The target is a bromo domain-containing protein from Diphyllobothriidae.

Target sequence: MNDSVSSLAARLRPVLEAVKAHKLAGPFLRPVTAAEAPGYFSLIVFPIDLRTMTERLKNRYYVQKELFIADMRRMFHNCRTYNLPESDLYKNVSTIETFFIRKMKEAGLWDG

Starting antibody Fv, numbered sequentially along its heavy (H:) and light (L:) chains: VH: EVQLVESGGGLVQPGGSLRLSCAASGFTVSDSGMSWVRQAPGKGLEWVSVIYSWGSTYYADSVKGRFTISRHNSKNTLYLQMNSLRAEDTAVYYCARNNENGLVWGQGTTVTVSS VL: DIVMTQSPSFLSASVGDRVTITCRASQGIYSFFLAWYQQKPGKAPKLLIYAASKLASGVPSRFSGSGSGTEFTLTISSLQPEDFATYYCQQETYGSPITFGQGTKLEIK

Predicted structure:
């Protein structure tokens, strides 16, 4: 049993919950499906979403904060790859990303 | 088998209101994007509104502020509330399911706005 | 919004002709966002082509689609009597408004 991983999970959980509660988080709360997103899986090789990240947090997958940041960054990158720059989803991801970084800084988990 | 059946169209005076319904079968309304598309007599297709599985809604500029898209999940039904109707809203209104293989259409219901 | 412009708006042709309808997007789009529909008077539109080039179930093989980026085409290789209709292109960007071309009416010469 690794208490440092459990301590990290306890610090990450408020950040993850805050992002999930964000008014613009809806498209990211569950895995993208082919039925709703034409061509998604022909373009996005490594999908990720906030439900999957929630399960990873529960299962102590995030043994270091950089893994959590990488999943979140991948989620934003996938959104920007699939959606056109002028679309609401593309624009909204920048708002969520700024919010995420602020929450990580407030938690003392952001190095840059 | 996916089926979409629209109802609630009719004749209404300018400034009036109507609520259109779209009964869906063969899929769950809340699991996909759902759209309304209209076609004025002799004119092309015009997208009106969409509701996505996560609940976000979008509207064409021509109807923004006057029309509201919604759904009732236990009835598996999509709605379009149309307020402050104008003559230019006269059209056949189609319910459509957004799908990776293009739109799946209902048969349409006719709205006529005339004094 | 992505403006879809079709050409021609009107086309007169004979049974057996090869016809081509062009659809131009105001900006580049992924091919999997592009669809073509056929509509006959008094009827709902019917899907012909999705993902720019994939034939919908039950659609005859004389219909084909091609193109990428900003320019897409629908081709009917040998026109049949039941093909006289209005044709629409459509883009469907996830999380953005759907837009249609203005339509191309195909009539018998």
């Amino acid at each position: 049993m690794n208490d440092s991983v459990s301590s990290l999970a306890a610090r990450l959980r408020p950040v993850l919950e805050a992002v999930k509660a964000h008014k613009l988080a809806g498209p990211f709360l569950r895995p993208v499906t082919a039925a709703e997103a034409p061509g998604y899986f022909s373009l996005i090789v490594f999908p990720i979403d906030l439900r999957t990240m929630t399960e990873r947090l529960k299962n102590r997958y995030y043994v270091q904060k950089e893994l959590f940041i990488a999943d979140m960054r991948r989620m934003f990158h996938n959104c920007r790859t699939y959606n056109l720059p002028e679309s609401d989803l593309y624009k909204n991801v920048s708002t969520i990303e700024t919010f995420f970084i602020r929450k990580m800084k407030e938690a003392g988990l952001w190095d840059g | 088998e996916v089926q979409l059946v629209e109802s609630g169209g009719g004749l209404v005076q300018p400034g009036g209101s109507l609520r259109l319904s779209c009964a869906a079968s063969g899929f769950t309304v809340s699991d996909s994007g759902m759209s309304w598309v209209r076609q004025a007599p002799g004119k092309g297709l015009e997208w009106v509104s969409v509701i996505y599985s996560w609940g976000s809604t979008y509207y064409a500029d021509s109807v923004k502020g006057r029309f509201t898209i919604s759904r009732h999940n236990s009835k598996n039904t999509l709605y379009l509330q149309m307020n402050s109707l104008r003559a230019e809203d006269t059209a056949v209104y189609y319910c459509a399911r957004n799908n990776e293989n293009g739109l799946v259409w209902g048969q349409g219901t006719t709205v006529t706005v005339s004094s | 919004d992505i403006v879809m412009t079709q050409s021609p708006s009107f086309l007169s042709a004979s049974v057996g002709d090869r016809v081509t309808i062009t659809c131009r997007a105001s900006q580049g789009i992924y091919s999997f966002f592009l669809a073509w529909y056929q509509q006959k008077p008094g009827k709902a539109p019917k899907l012909l082509i999705y993902a720019a080039s994939k034939l919908a179930s039950g659609v005859p093989s004389r219909f084909s689609g091609s193109g990428s980026g900003t320019e897409f085409t629908l081709t009917i290789s040998s026109l049949q009597p039941e093909d006289f209709a209005t044709y629409y292109c459509q883009q469907e960007t996830y999380g953005s408004p759907i837009t249609f071309g203005q339509g191309t009416k195909l009539e018998i010469k």

All structures and outcomes here are computed rather than measured, so real binding may differ.

What follows from H:N99Y, given that H:Asn99 in CDR-H3 only grazes the target's Ala35 and Pro38?

Prediction: Computed binding goes down sharply, and the starting design remains the running best. The mutant cannot be placed reliably on the target, so its contacts are unknown. The ring may be too bulky here.

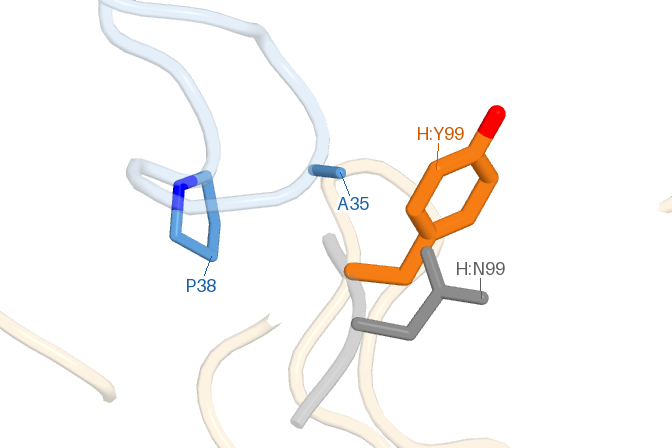
H:N99Y, with the old side chain gray, the new one orange, and target Ala35 and Pro38 blue. Throughout, dashed lines are the polar contacts of just the one model drawn; the text follows the consensus of the predictions, so the two can differ.

How does H:N99D fare, putting an acid in place of that same lightly touching amide?

Prediction: It is inferior by the score and is set aside. Again the pose is uncertain. Aspartate is about the size of asparagine, so charge or hydrogen bonding may be responsible.

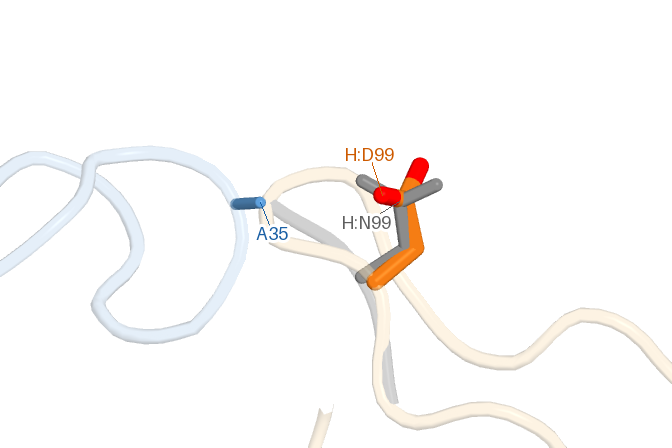
H:N99D laid onto the earlier design's pose, beside target Ala35.

What about H:N99D/L:E92R, which also replaces L:Glu92, a CDR-L3 residue with no consistent target contact?

Prediction: The pair is superior by the score and becomes the running best. L:Arg92 rests against target Pro38, while H:Asp99 skims Ala35. L:Phe32 trades target Tyr82 for Ser42, L:Ile2 leaves Leu84, and H:Glu100 loses its backbone hydrogen bond to Ala35. Since H:N99D alone is unfavorable, the arginine probably supplies the gain, though it may depend on its partner.

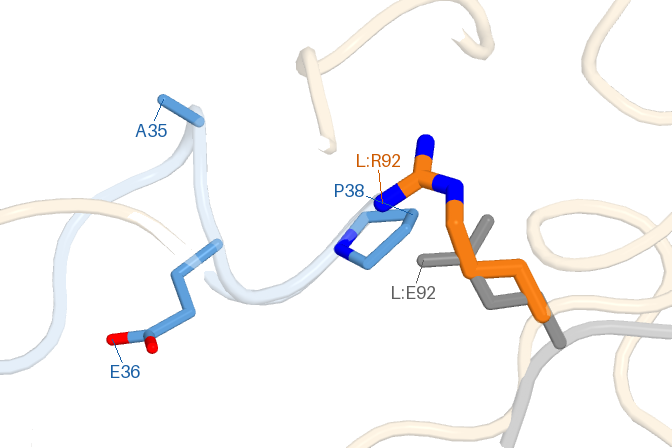
L:E92R with target Ala35, Glu36 and Pro38.

L:Phe33 in CDR-L1 lies against target Tyr82. What does L:F33W do?

Prediction: This mutant is predicted to bind more tightly and is carried forward. The indole touches target Tyr82 and Leu84 and hydrogen-bonds to Tyr82. L:Arg92 gains a hydrogen bond to the target's Ala35 backbone, and L:Tyr94 reaches Val32. The benefit may reflect how the neighboring loops settle more than any single contact.

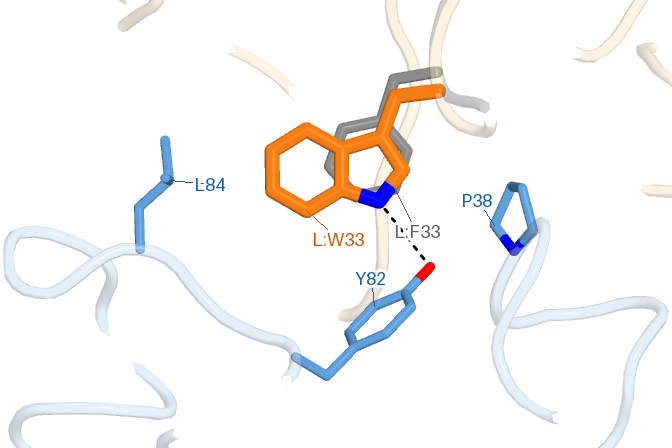
L:F33W with target Pro38, Tyr82 and Leu84.

L:Tyr30 in CDR-L1 contacts target Leu43 and Tyr82 and hydrogen-bonds to the Thr81 backbone. How does L:Y30R compare?

Prediction: Computed binding holds level, so tyrosine stays. Arginine still meets Leu43 and bonds to the backbones of both Thr81 and Tyr82, while L:Tyr94 loses target Val32. Its long stem and polar tip seem to cover tyrosine's roles.

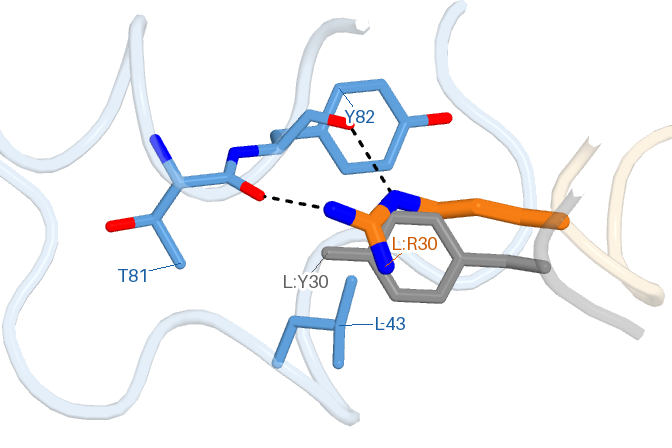
L:Y30R with target Leu43, Thr81 and Tyr82.

H:Glu100 in CDR-H3 leans on target Ala34. What is expected of H:E100M?

Prediction: The substitution is predicted to destabilize the complex and is dropped. Methionine also touches Ala34, so the contacts offer no explanation. Perhaps the position is partly exposed to water and prefers a charged tip.

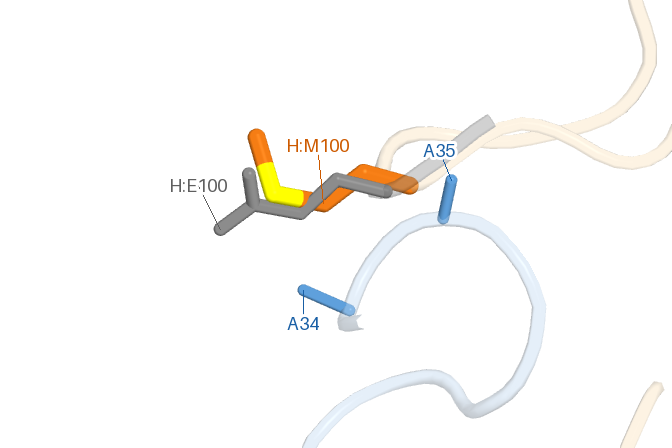
H:E100M with target Ala34 and Ala35.

H:Trp54 in CDR-H2 covers Gly26 and Pro27 in a target helix. What happens with H:W54E?

Prediction: Binding is predicted to be far weaker, and tryptophan is retained. Glutamate reaches only Gly26. Also lost are the salt bridge from H:Asp31 to target Arg30 and the hydrogen bonds from H:Tyr58 to Asp88 and L:Gln27 to Glu86. A broad ring likely suits the glycine and proline surface much better than a flexible acid does.

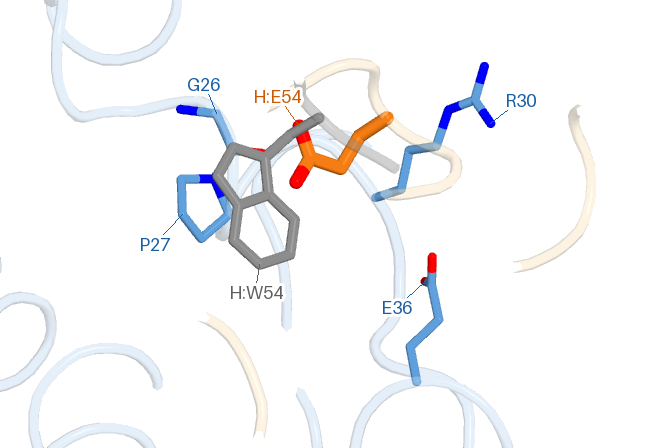
H:W54E with target Gly26, Pro27, Arg30 and Glu36.

H:W54Y/L:R92Y replaces that tryptophan along with L:Arg92, which touches target Pro38 and hydrogen-bonds to the Ala35 and Glu36 backbones. How do two tyrosines fare?

Prediction: Computed binding goes down, and neither is kept. H:Tyr54 still covers Gly26 and Pro27. L:Tyr92 contacts Glu36 and Pro38 but retains only the Glu36 backbone bond. H:Ser53 gains a backbone hydrogen bond to target Arg30, while the H:Asp31 salt bridge and the H:Tyr58 hydrogen bond disappear. Either the smaller ring or the lost charge could matter, and their effects cannot be separated.

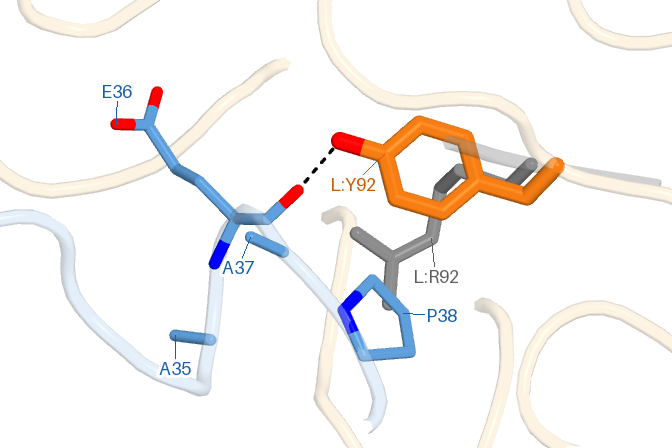
L:R92Y with target Ala35, Glu36, Ala37 and Pro38.

H:Tyr52 in CDR-H2 makes only glancing contact with target Glu36. What does H:Y52W bring?

Prediction: Computed binding goes up, making this the running best. Tryptophan lies against Glu36, and L:Trp33 picks up target Pro38, although L:Arg92 loses its Ala35 bond and L:Tyr94 its Val32 contact. The larger ring probably encloses the glutamate more fully.

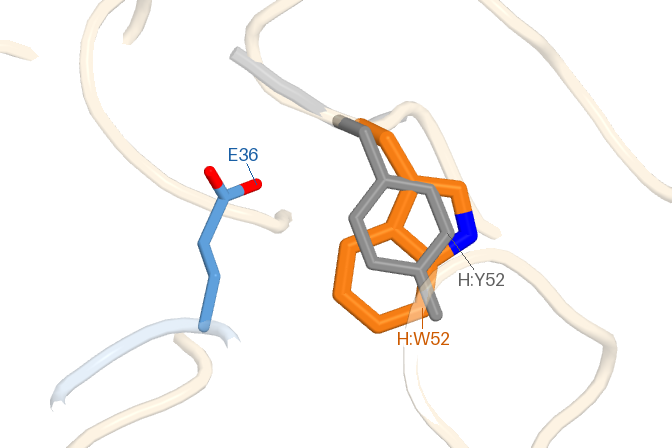
H:Y52W with target Glu36.

L:Trp33 now touches target Pro38, Tyr82 and Leu84, with a hydrogen bond to Tyr82. Where does L:W33V lead?

Prediction: The two are comparable by the score, and tryptophan stays. Valine keeps only Pro38, while L:Tyr30 gains a hydrogen bond to the Tyr82 backbone. That may compensate, and it suggests that the indole's bulk and hydrogen bond are dispensable in this setting.

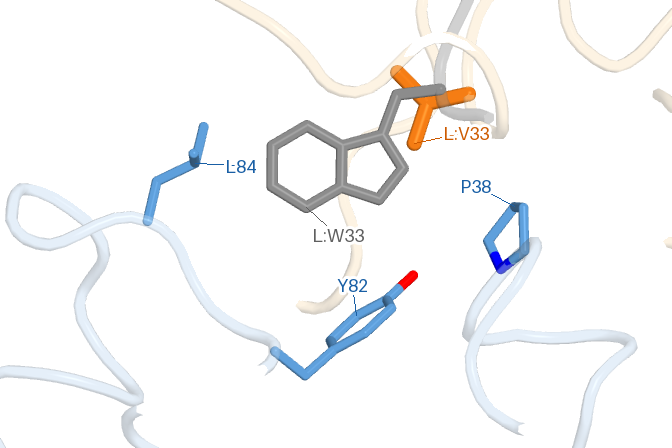
L:W33V with target Pro38, Tyr82 and Leu84.

H:Ser32 in CDR-H1 brushes target Glu36. What is the effect of H:S32A?

Prediction: Computed binding is essentially unchanged, so serine remains. Alanine makes the same marginal contact, implying that the hydroxyl contributes little.

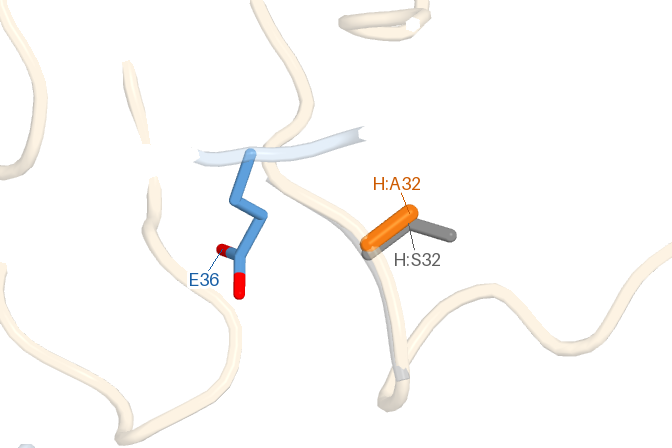
H:S32A with target Glu36.

H:Glu100 still rests on target Ala34. What if H:E100R reverses its charge?

Prediction: The complex is expected to be about as stable, and glutamate is kept. Arginine contacts Ala34 too. Taken with the methionine result, this suggests that a water-friendly side chain matters more than the sign of its charge.

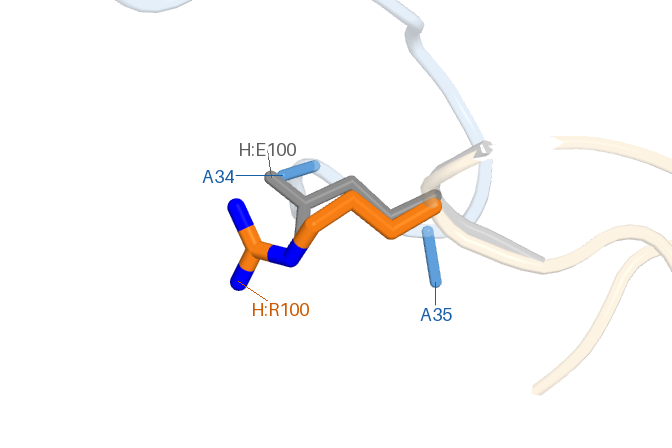
H:E100R with target Ala34 and Ala35.

L:Ser96 in CDR-L3 just reaches target Ser87. How does L:S96G turn out?

Prediction: By the score it is roughly a tie, leaving the running best as it is. Glycine has no lasting target contact, so the original touch was probably worth little.

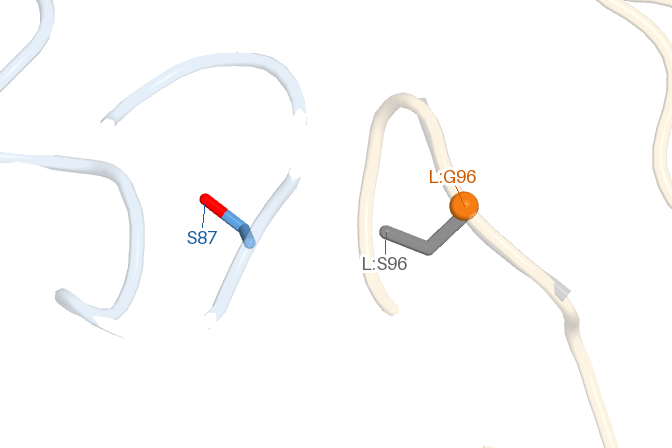
L:S96G with target Ser87.

H:Tyr58 in CDR-H2 sits against target Asp88 and hydrogen-bonds to it. What comes of H:Y58L?

Prediction: The mutant is predicted to bind about as tightly and is not adopted. Leucine makes no steady contact, L:Tyr30 loses target Tyr82, and L:Trp33 loses Pro38. However, L:Arg92 regains its bond to the target's Ala35 backbone, and L:Tyr94 touches Pro27 and hydrogen-bonds to its backbone. These gains may offset the losses.

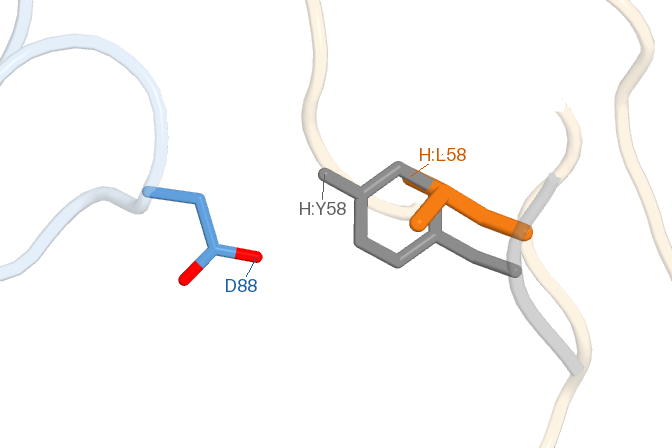
H:Y58L with target Asp88.

H:Gly33 in CDR-H1 hydrogen-bonds through its backbone to target Glu36. How does the complex respond to H:G33V?

Prediction: The mutant is far inferior by the score, so glycine stays. Valine presses against Glu36, but the backbone bond is gone. H:Ser53 also loses its backbone bond to Glu36, and both H:Trp52 and H:Tyr58 lose their packing. The branched side chain likely crowds the glutamate out of position.

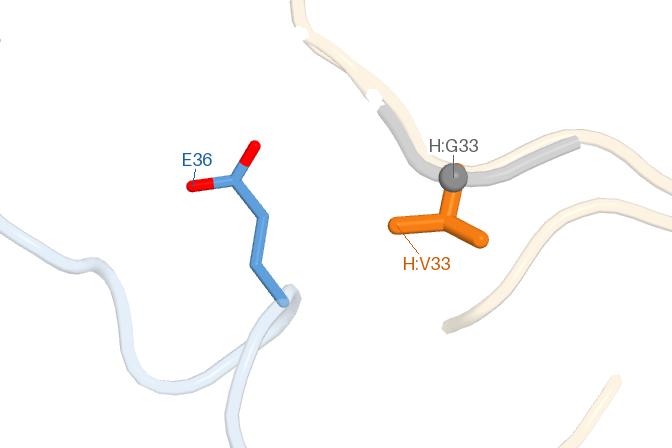
H:G33V with target Glu36.

L:Gln27 in CDR-L1 now lies at the fringe of target Leu84 and Glu86. What does L:Q27L do?

Prediction: Computed binding hardly moves, and glutamine remains. Leucine settles against Leu84, but this nonpolar contact may be too peripheral to count.

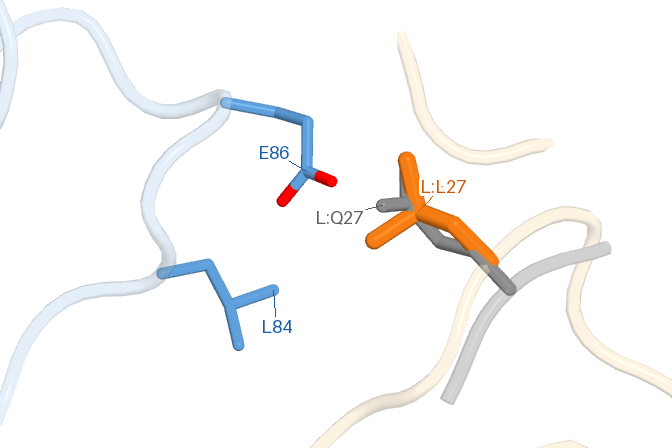
L:Q27L with target Leu84 and Glu86.

Its neighbor L:Gly28 is in faint contact with target Leu84. How does L:G28T compare?

Prediction: Predicted stability is much the same, and the substitution is not kept. Threonine only grazes Leu84 as well, so it apparently adds little to the interface.

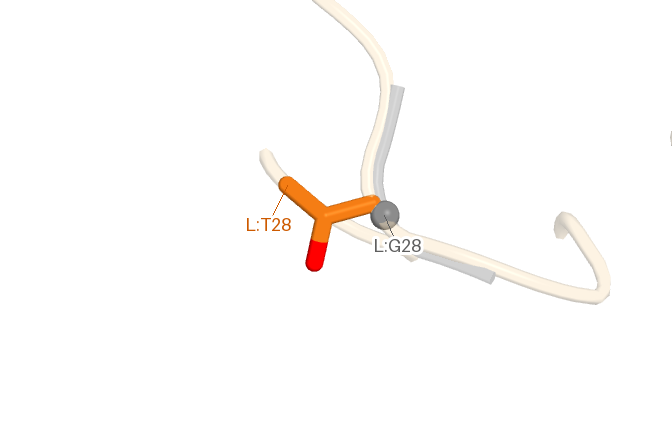
L:G28T, with no target residue near enough to be drawn.

The overall best design is H:Y52W/H:N99D/L:F33W/L:E92R. It is far superior to the start by the score, and its interface is predicted with confidence.

Final sequence: VH: EVQLVESGGGLVQPGGSLRLSCAASGFTVSDSGMSWVRQAPGKGLEWVSVIWSWGSTYYADSVKGRFTISRHNSKNTLYLQMNSLRAEDTAVYYCARNDENGLVWGQGTTVTVSS VL: DIVMTQSPSFLSASVGDRVTITCRASQGIYSFWLAWYQQKPGKAPKLLIYAASKLASGVPSRFSGSGSGTEFTLTISSLQPEDFATYYCQQRTYGSPITFGQGTKLEIK

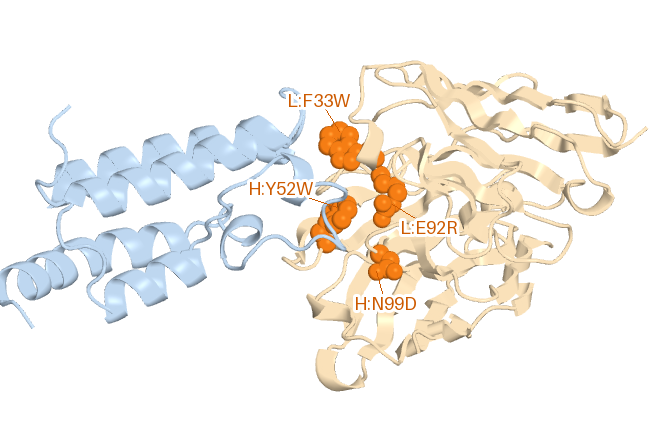
The whole final complex, with the target pale blue, the binder pale orange, and side chains that differ from the start as orange spheres.

The predictions favor a binder that closely surrounds target Glu36, with glycine at H:33, hydrogen bonds from H:Ser53, and tryptophan at H:52. They also favor the broad ring of H:Trp54 over target Gly26 and Pro27, and arginine at L:92 alongside H:Asp99. The light-chain aromatics L:Tyr30, L:Phe32, L:Trp33 and L:Tyr94 cover the target surface around Pro38 and Tyr82, although arginine at L:30 or valine at L:33 does about as well. Either glutamate or arginine suits H:100, and the substitutions tried at H:32, H:58, L:27, L:28 and L:96 make little difference.

The changes to avoid most, by these predictions, are valine at H:33, glutamate at H:54 and tyrosine at H:99. Methionine at H:100, H:N99D on its own and the H:W54Y/L:R92Y pair are also disfavored.